Nanobody variants against ribosome-binding factor A

The target is ribosome-binding factor A from Chloroflexota: MPMTVRQQRVAELLFQELSVLIANELADPRLSMVQVTQVNVSRDLRNVSVYVSHDDNSVSKREMLQGLRNAAPYLRRQIAERSLLRAVPELSFHYDDSPERAARVDALLRQIAAERAASASGHSNTGHSTGGHAAPPQVQ

The starting nanobody, numbered sequentially along its chain, is: DVQLQASGGGSVQAGGSLRLSCVASQNILIFKYMGWYRQVPGSQRERVALIVRDTTAYAGSVEGRFTISRDNAKNSIYLQMNNLKPEDSAVYYCRAFDGLDYWGQGTQVTVSS

Computed backbone of the complex, before any changes:
Amino acid sequence: MPMTVRQQRVAELLFQELSVLIANELADPRLSMVQVTQVNVSRDLRNVSVYVSHDDNSVSKREMLQGLRNAAPYLRRQIAERSLLRAVPELSFHYDDSPERAARVDALLRQIAAERAASASGHSNTGHSTGGHAAPPQVQ
Amino acid sequence: DVQLQASGGGSVQAGGSLRLSCVASQNILIFKYMGWYRQVPGSQRERVALIVRDTTAYAGSVEGRFTISRDNAKNSIYLQMNNLKPEDSAVYYCRAFDGLDYWGQGTQVTVSS
Repeated sequence: MPMTVRQQRVAELLFQELSVLIANELADPRLSMVQVTQVNVSRDLRNVSVYVSHDDNSVSKREMLQGLRNAAPYLRRQIAERSLLRAVPELSFHYDDSPERAARVDALLRQIAAERAASASGHSNTGHSTGGHAAPPQVQ
Repeated sequence: DVQLQASGGGSVQAGGSLRLSCVASQNILIFKYMGWYRQVPGSQRERVALIVRDTTAYAGSVEGRFTISRDNAKNSIYLQMNNLKPEDSAVYYCRAFDGLDYWGQGTQVTVSS
């Protein structure tokens, strides 16, 4: 979906700044594994939707989003100090479950490929060509 | 189709150094970010270092000791690990994100006291 050039530039700037600020500048331990996956900027540049995910199963989506909302005034102040923006937009935070859905689809596709390779006994070795998908390594 | 190959792990005495490499099968300029993560069996994976274009970020436990860098011509990121401690022992994974996540297979780092 194309944005205006100005929307795109602001979104790229904020993606970089928010990614670093959230990774490095927030003391809340609930946010230690949070990452920004997408930033959308409204046409008037006054509203920014920040999409995030995390790799920490001990922190719920609700807890994570509340921690980010609590940090929003600090994040906005840091953006004001670091950026060329005349006015700092309002930030809203949303959980991005797209990586989780994509991982489930990849797992299903590998299962289907393994079933087809097993049923085609003369072609069992063809499964190597489907190994380009990267799932997260196993967690114990 | 993106594949990430991590290497450079090994065994080292405390205080030593290692350099990890992660080579991507495609041009790394397409990624929104790349990073290094580590995991000890039975524990959750933790982010060690992140690189977003020209900006880097580090976990507090490794700041000042580890440096992430990027070589666009070689489609690679690196993790220079100095003053290693036994607590740094883990499997280290590289990650890349372009709207989809890609993970390397991991490389073992073992630090003896």

All structures and binding effects described here are predicted by computation, not measured in the laboratory.

The first mutant carries p.Arg53Phe, replacing a CDR2 arginine that lies against target Gln16. The change makes predicted binding weaker, so the starting design remains the reference. No reliable pose emerges, but a rigid aromatic ring may suit this polar spot less than a flexible, charged chain.

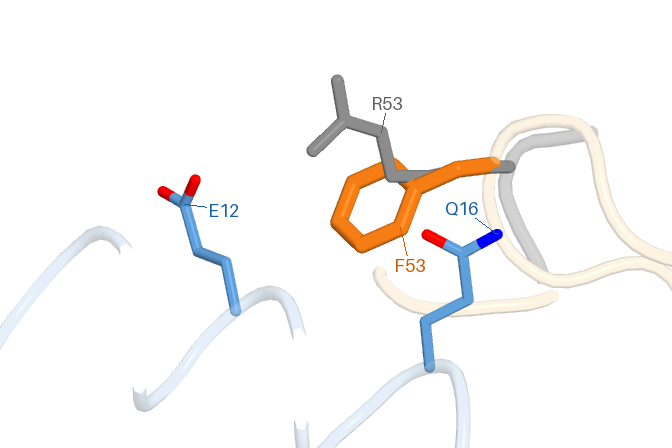
The p.Arg53Phe site, with the old side chain in gray, the new one in orange, and target Glu12 and Gln16 in blue. Throughout, dashed lines are the polar contacts of just the one model drawn; the discussion ignores those that don't recur across predictions.

Next, p.Leu100Lys and p.Asp101Glu alter CDR3 residues that only graze target Ala102 and Pro99, respectively. With both in place, the binder is predicted to outperform the reference and takes its place. Lys100 brushes target Asp106, while Glu101 sits near the like charge of target Asp55. Binder Leu50 gains contact with target Ser19, and binder Lys32 loses its hydrogen bond to the backbone of target Thr37. These contacts do not readily explain the gain.

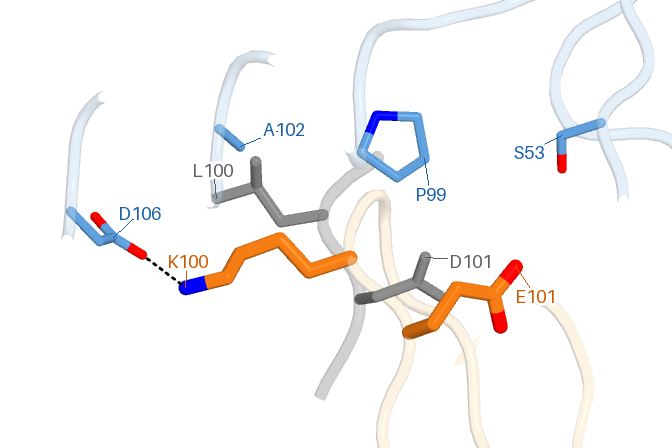
The p.Leu100Lys and p.Asp101Glu sites with target Ser53, Pro99, Ala102 and Asp106.

In CDR2, p.Val52Ser and p.Asp54Thr replace a valine nestled against target Phe15 and Gln16 and an aspartate that just reaches Gln16. Once they are introduced, the modelled interaction weakens greatly, leaving no dependable pose. Losing nonpolar contact with Phe15 is a plausible cause, though the two changes cannot be separated.

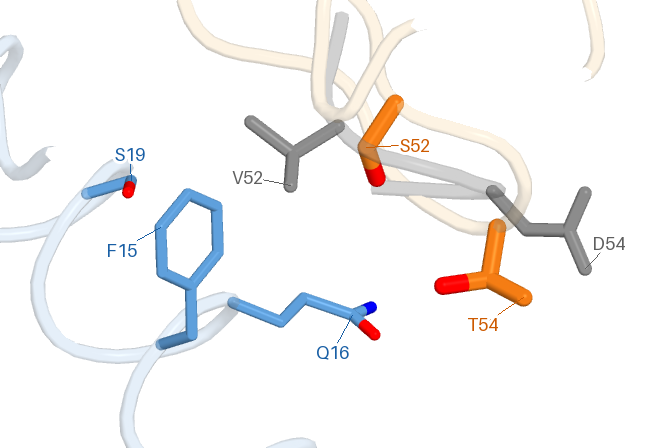
The p.Val52Ser and p.Asp54Thr mutant laid onto the reference pose, with target Phe15, Gln16 and Ser19.

The next mutant combines p.Tyr33Trp, where the CDR1 tyrosine rests on target Phe15 and Gln35, with p.Lys100Leu, where the lysine skims target Asp106. Predicted engagement of the target intensifies, and this becomes the reference. Trp33 keeps both contacts and hydrogen-bonds to the backbone of target Val36. Leu100 again grazes target Ala102, and binder Gln44 gains a hydrogen bond to the backbone of target Asn57. The indole, offering both a broad face and a donor, may be what helps, but it is not tested alone.

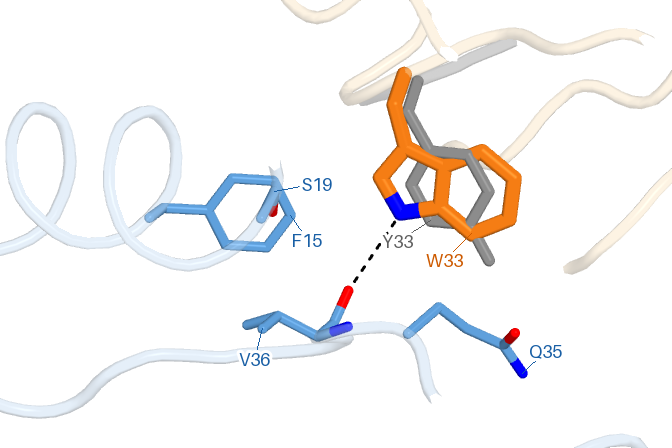
The p.Tyr33Trp site with target Phe15, Ser19, Gln35 and Val36.

The change p.Leu50Ile reshapes the CDR2 side chain that meets target Ser19. Relative to the reference, it is predicted to be strongly detrimental to binding. The binder shifts, and Ile50 lies against target Ala23 instead. Since the two residues are equal in size, the position of the branch probably matters.

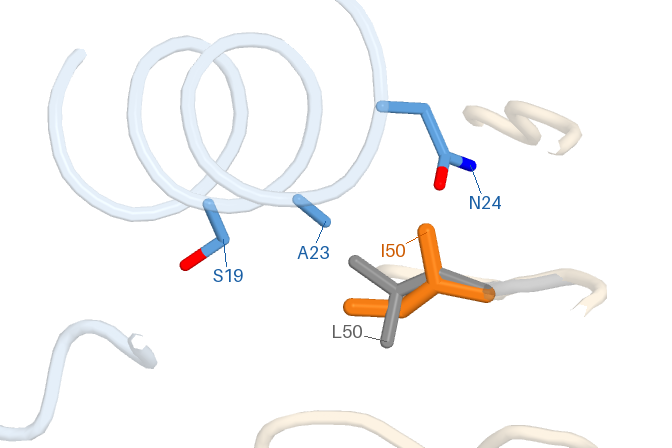
The p.Leu50Ile site with target Ser19, Ala23 and Asn24, the reference laid onto the mutant's pose.

In CDR1, p.Lys32Tyr replaces a lysine that leans on target Phe15. It makes computed binding much weaker, and the binder cannot be placed with confidence. A ring might seem a natural partner for phenylalanine, but the space may suit only a slender chain, or the charge may matter.

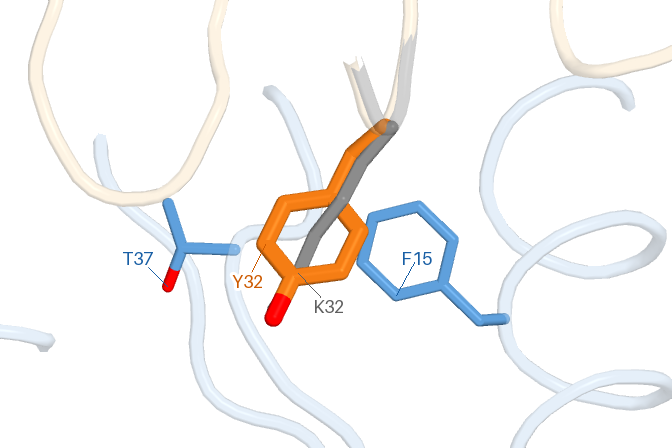
The p.Lys32Tyr mutant laid onto the reference pose, with target Phe15 and Thr37.

The CDR2 pair p.Thr55Trp and p.Tyr58Ser follows. The threonine hydrogen-bonds to target Gln16 and touches both it and Val20, while the tyrosine hardly reaches target Asn24. With these changes, the binder is predicted to fall far short of the reference. The pose moves, and Trp55 keeps both neighbours without the hydrogen bond, while Ser58 stays peripheral. Bulk at position 55 may displace the loop, although losing the tyrosine could also contribute.

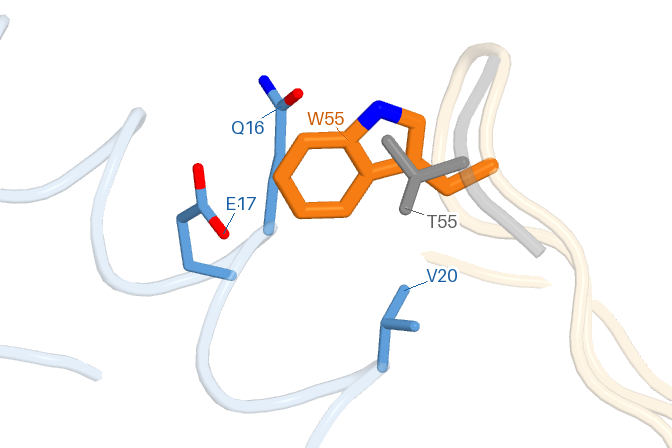
The p.Thr55Trp site with target Gln16, Glu17 and Val20.

On its own, p.Thr55Ser removes a methyl group from that same threonine beside target Gln16 and Val20. Once it is introduced, the modelled interaction strengthens, and the mutant becomes the reference. Ser55 keeps the hydrogen bond and packing with Gln16 but lets go of Val20. A residue without threonine's branch next to the backbone may settle more easily here.

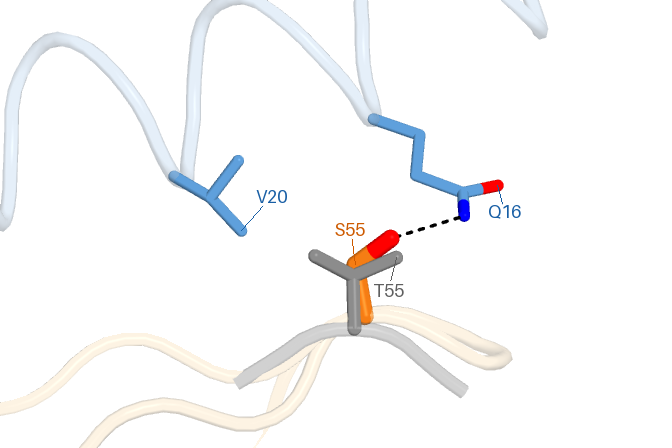
The p.Thr55Ser site with target Gln16 and Val20.

Nearby, p.Ala57Val enlarges a CDR2 alanine seated against target Val20 and Asn24. Predicted engagement wanes. Val57 keeps those neighbours and adds target Ala23, but the binder moves, suggesting that the extra bulk pushes against the target helix instead of filling a gap.

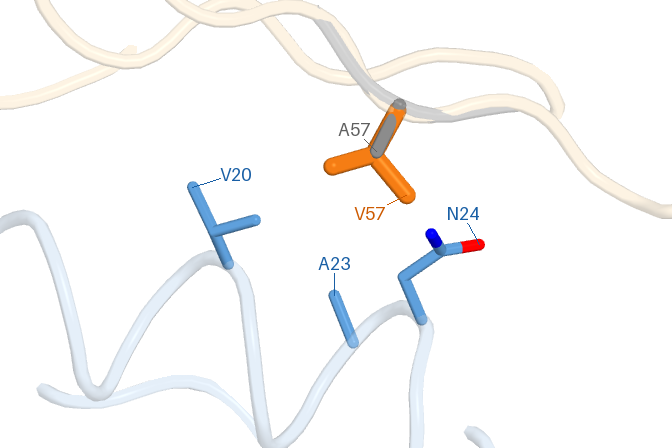
The p.Ala57Val site with target Val20, Ala23 and Asn24, the reference laid onto the mutant's pose.

Together, p.Asp54Arg and p.Ser55Asp replace the aspartate that skims target Gln16 and the serine that hydrogen-bonds to it. The pair is expected to be very harmful to binding relative to the reference. There is no trustworthy pose to inspect, though rearranging the charges could disturb the CDR2 turn or its fit against Gln16.

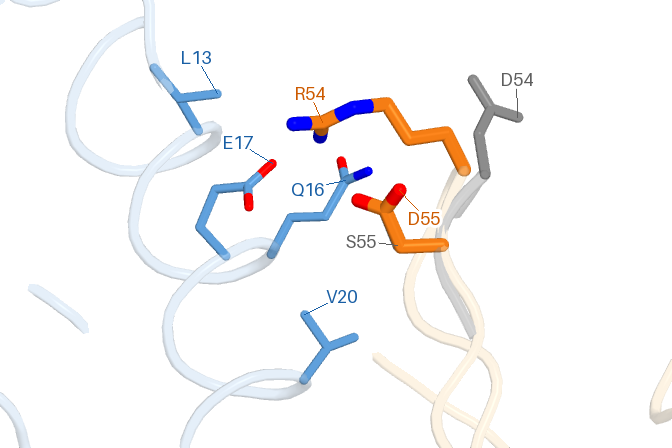
The p.Asp54Arg and p.Ser55Asp mutant laid onto the reference pose, with target Leu13, Gln16, Glu17 and Val20.

Another mutant joins p.Leu50Ile, at the contact with target Ser19, to p.Thr56Glu, at a CDR2 residue that brushes target Val20. These changes make predicted binding weaker. Ile50 leaves Ser19 and only grazes target Ala23, Glu56 remains marginal, and binder Arg53 gains a salt bridge to target Glu12. That bridge might soften the cost of isoleucine, but the reference has also changed since p.Leu50Ile was tried alone.

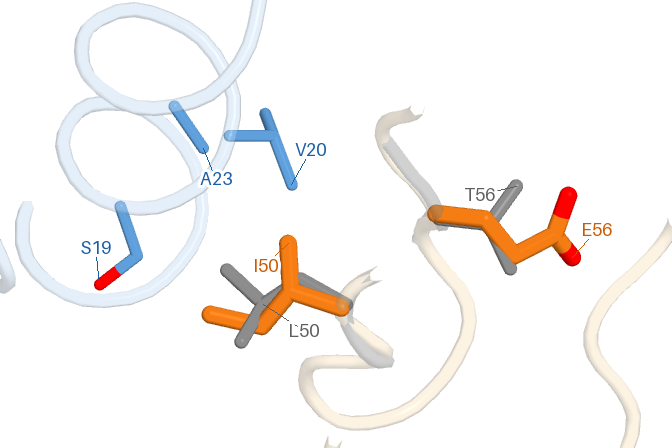
The p.Leu50Ile and p.Thr56Glu sites with target Ser19, Val20 and Ala23.

Next come p.Lys32Met, at the lysine on target Phe15, and p.Arg95Trp, at a CDR3 arginine that hydrogen-bonds to target Gln35 and forms a salt bridge with target Asp55. With both in place, the binder is predicted to underperform the reference by a wide margin. No convincing pose results. Tryptophan cannot supply the salt bridge, which is a likely cost, but either change could be responsible.

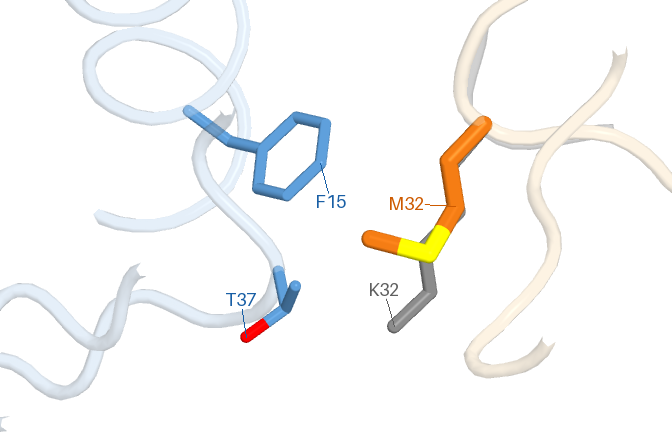
The p.Lys32Met site laid onto the reference pose, with target Phe15 and Thr37.

The changes p.Trp33Leu and p.Arg53His replace the indole that meets target Phe15, Gln35 and Val36 and the arginine alongside target Gln16. Once they are introduced, the computed interaction weakens sharply. In a shifted pose, Leu33 retains only Gln35, and His53 scarcely reaches Gln16. Binder Phe97 gains contact with Gln35, but binder Val52 leaves target Ser19 and binder Arg95 loses its salt bridge. The smaller side chains may no longer hold the binder in register.

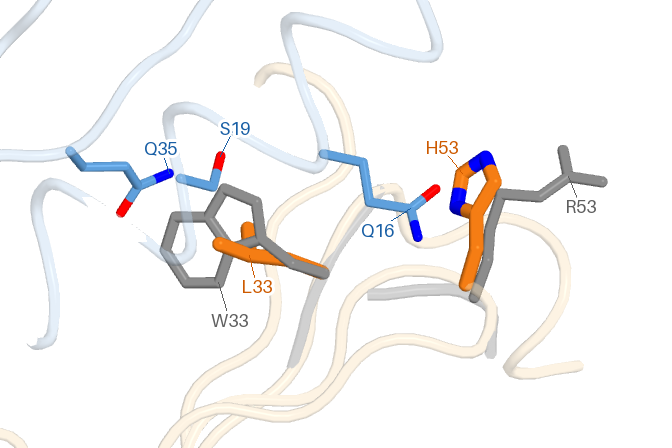
The p.Trp33Leu and p.Arg53His sites with target Gln16, Ser19 and Gln35, the reference laid onto the mutant's pose.

With p.Leu50Asn, an amide replaces the leucine against target Ser19. Predicted engagement falls steeply, and the binder's placement becomes uncertain. Asparagine branches at the same point as leucine, so this position seems to need nonpolar character as well as shape.

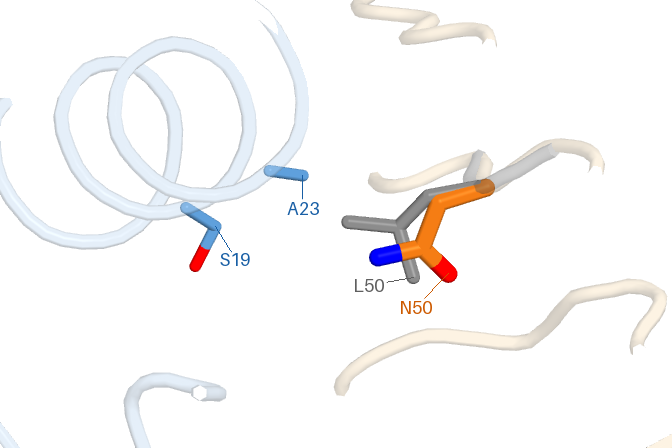
The p.Leu50Asn mutant laid onto the reference pose, with target Ser19 and Ala23.

The pair p.Leu50Glu and p.Tyr58Trp alters that leucine on target Ser19 and the tyrosine at the fringe of target Asn24. Relative to the reference, it is predicted to be severely detrimental, and no pose is well defined. Partly burying a charge at position 50 could be costly, though the tryptophan's share is unknown.

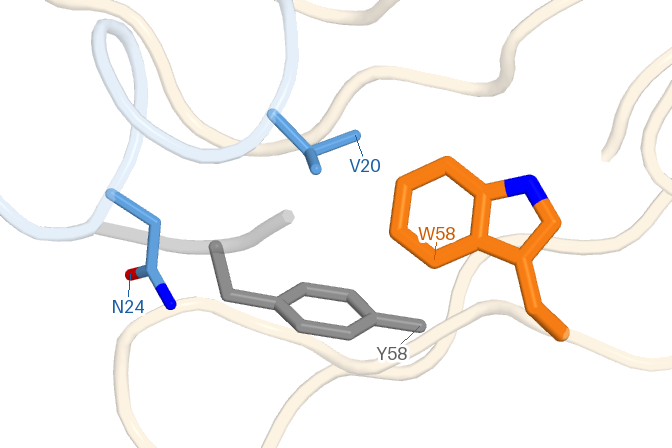
The p.Tyr58Trp site laid onto the reference pose, with target Val20 and Asn24.

The change p.Ser55Asn replaces the serine that touches and hydrogen-bonds to target Gln16. It leaves predicted binding about the same, and the reference is kept. Asn55 trades Gln16 for contact with target Val20, while binder Arg47 picks up target Met33. These effects may balance, so the hydrogen bond appears dispensable.

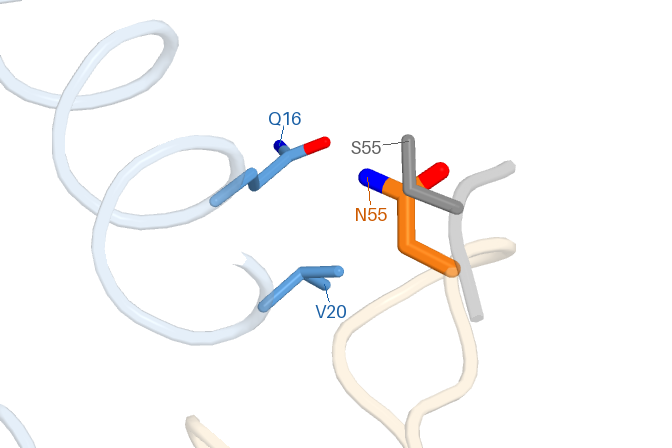
The p.Ser55Asn site with target Gln16 and Val20.

Back in CDR1, p.Trp33Lys replaces the ring that covers target Phe15 and Gln35 and bonds to the Val36 backbone. With lysine in place, the binder is predicted to trail far behind the reference and has no reliable pose. A narrow, charged chain presumably cannot stand in for a broad aromatic surface.

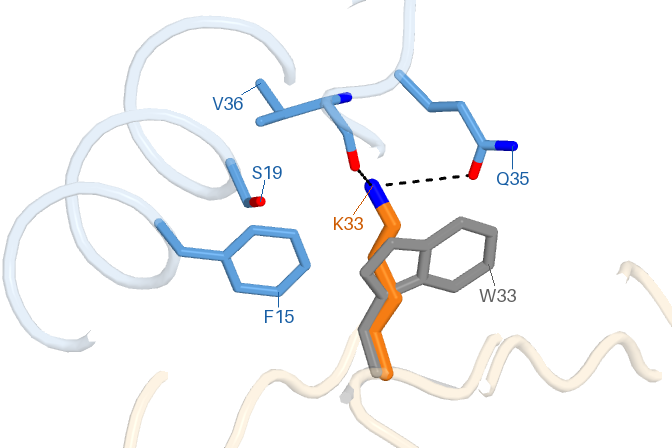
The p.Trp33Lys site with target Phe15, Ser19, Gln35 and Val36.

In CDR2, p.Asp54Ser and p.Ser55Thr alter the aspartate grazing target Gln16 and the serine bonded to it. Modelled engagement declines. Ser54 still only brushes Gln16, while Thr55 keeps the hydrogen bond and regains target Val20. This agrees with the earlier preference for serine over threonine, although position 54 may contribute.

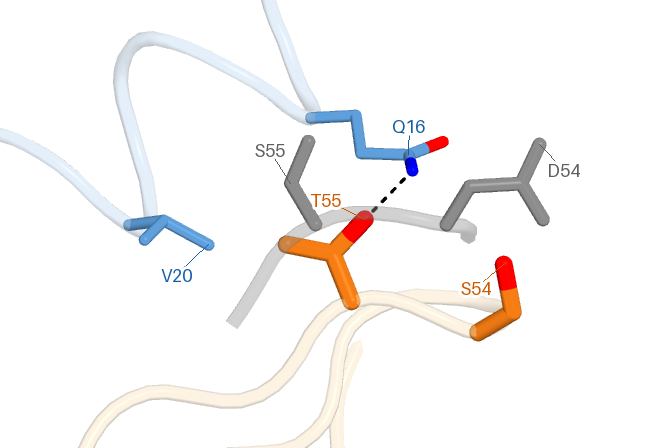
The p.Asp54Ser and p.Ser55Thr sites with target Gln16 and Val20.

The best design of the series carries p.Tyr33Trp, p.Thr55Ser and p.Asp101Glu. It ranks far above the start in predicted binding, and its interface is modelled with moderate confidence. Its sequence is: DVQLQASGGGSVQAGGSLRLSCVASQNILIFKWMGWYRQVPGSQRERVALIVRDSTAYAGSVEGRFTISRDNAKNSIYLQMNNLKPEDSAVYYCRAFDGLEYWGQGTQVTVSS

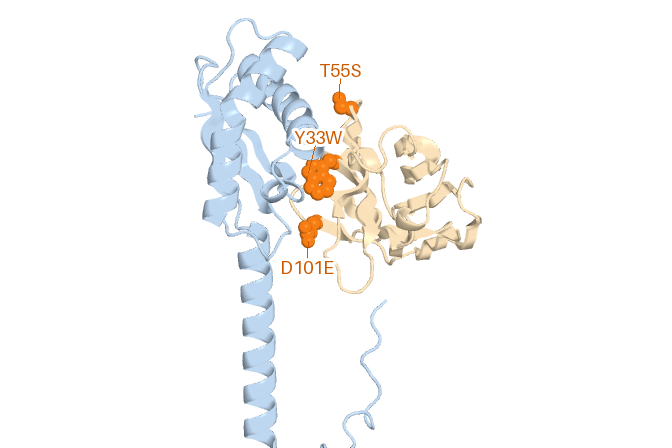
The whole final complex, with the target pale blue, the binder pale orange and side chains that differ from the start as orange spheres.

The predictions favor a binder that spans the target helix from Phe15 to Asn24 and the strand from Val34 to Thr37. Binder position 33 touches both and does best with a large aromatic, with tryptophan also bonding to the strand's backbone. Beside it, lysine is preferred to tyrosine at 32. Along the helix, the favored binder residues are nonpolar Leu50 and Val52, long, charged Arg53, a small polar serine or asparagine at 55, and compact Ala57. Binder Arg95 supplies a positive partner for target Asp55 and a hydrogen bond to target Gln35, although its importance, like that of Val52, is inferred from paired changes. Binder Tyr37, Gln44, Arg47 and Phe97 add contacts but are never varied, and Glu101 is retained without a clear structural rationale.

The predictions argue against isoleucine or polar residues at binder position 50, rings at 32 or 53, loss of the aromatic at 33, and extra bulk at 57 or, less certainly, a large side chain at 55. Against this helix, they favor side chains that preserve the pose over those that simply touch more of the target.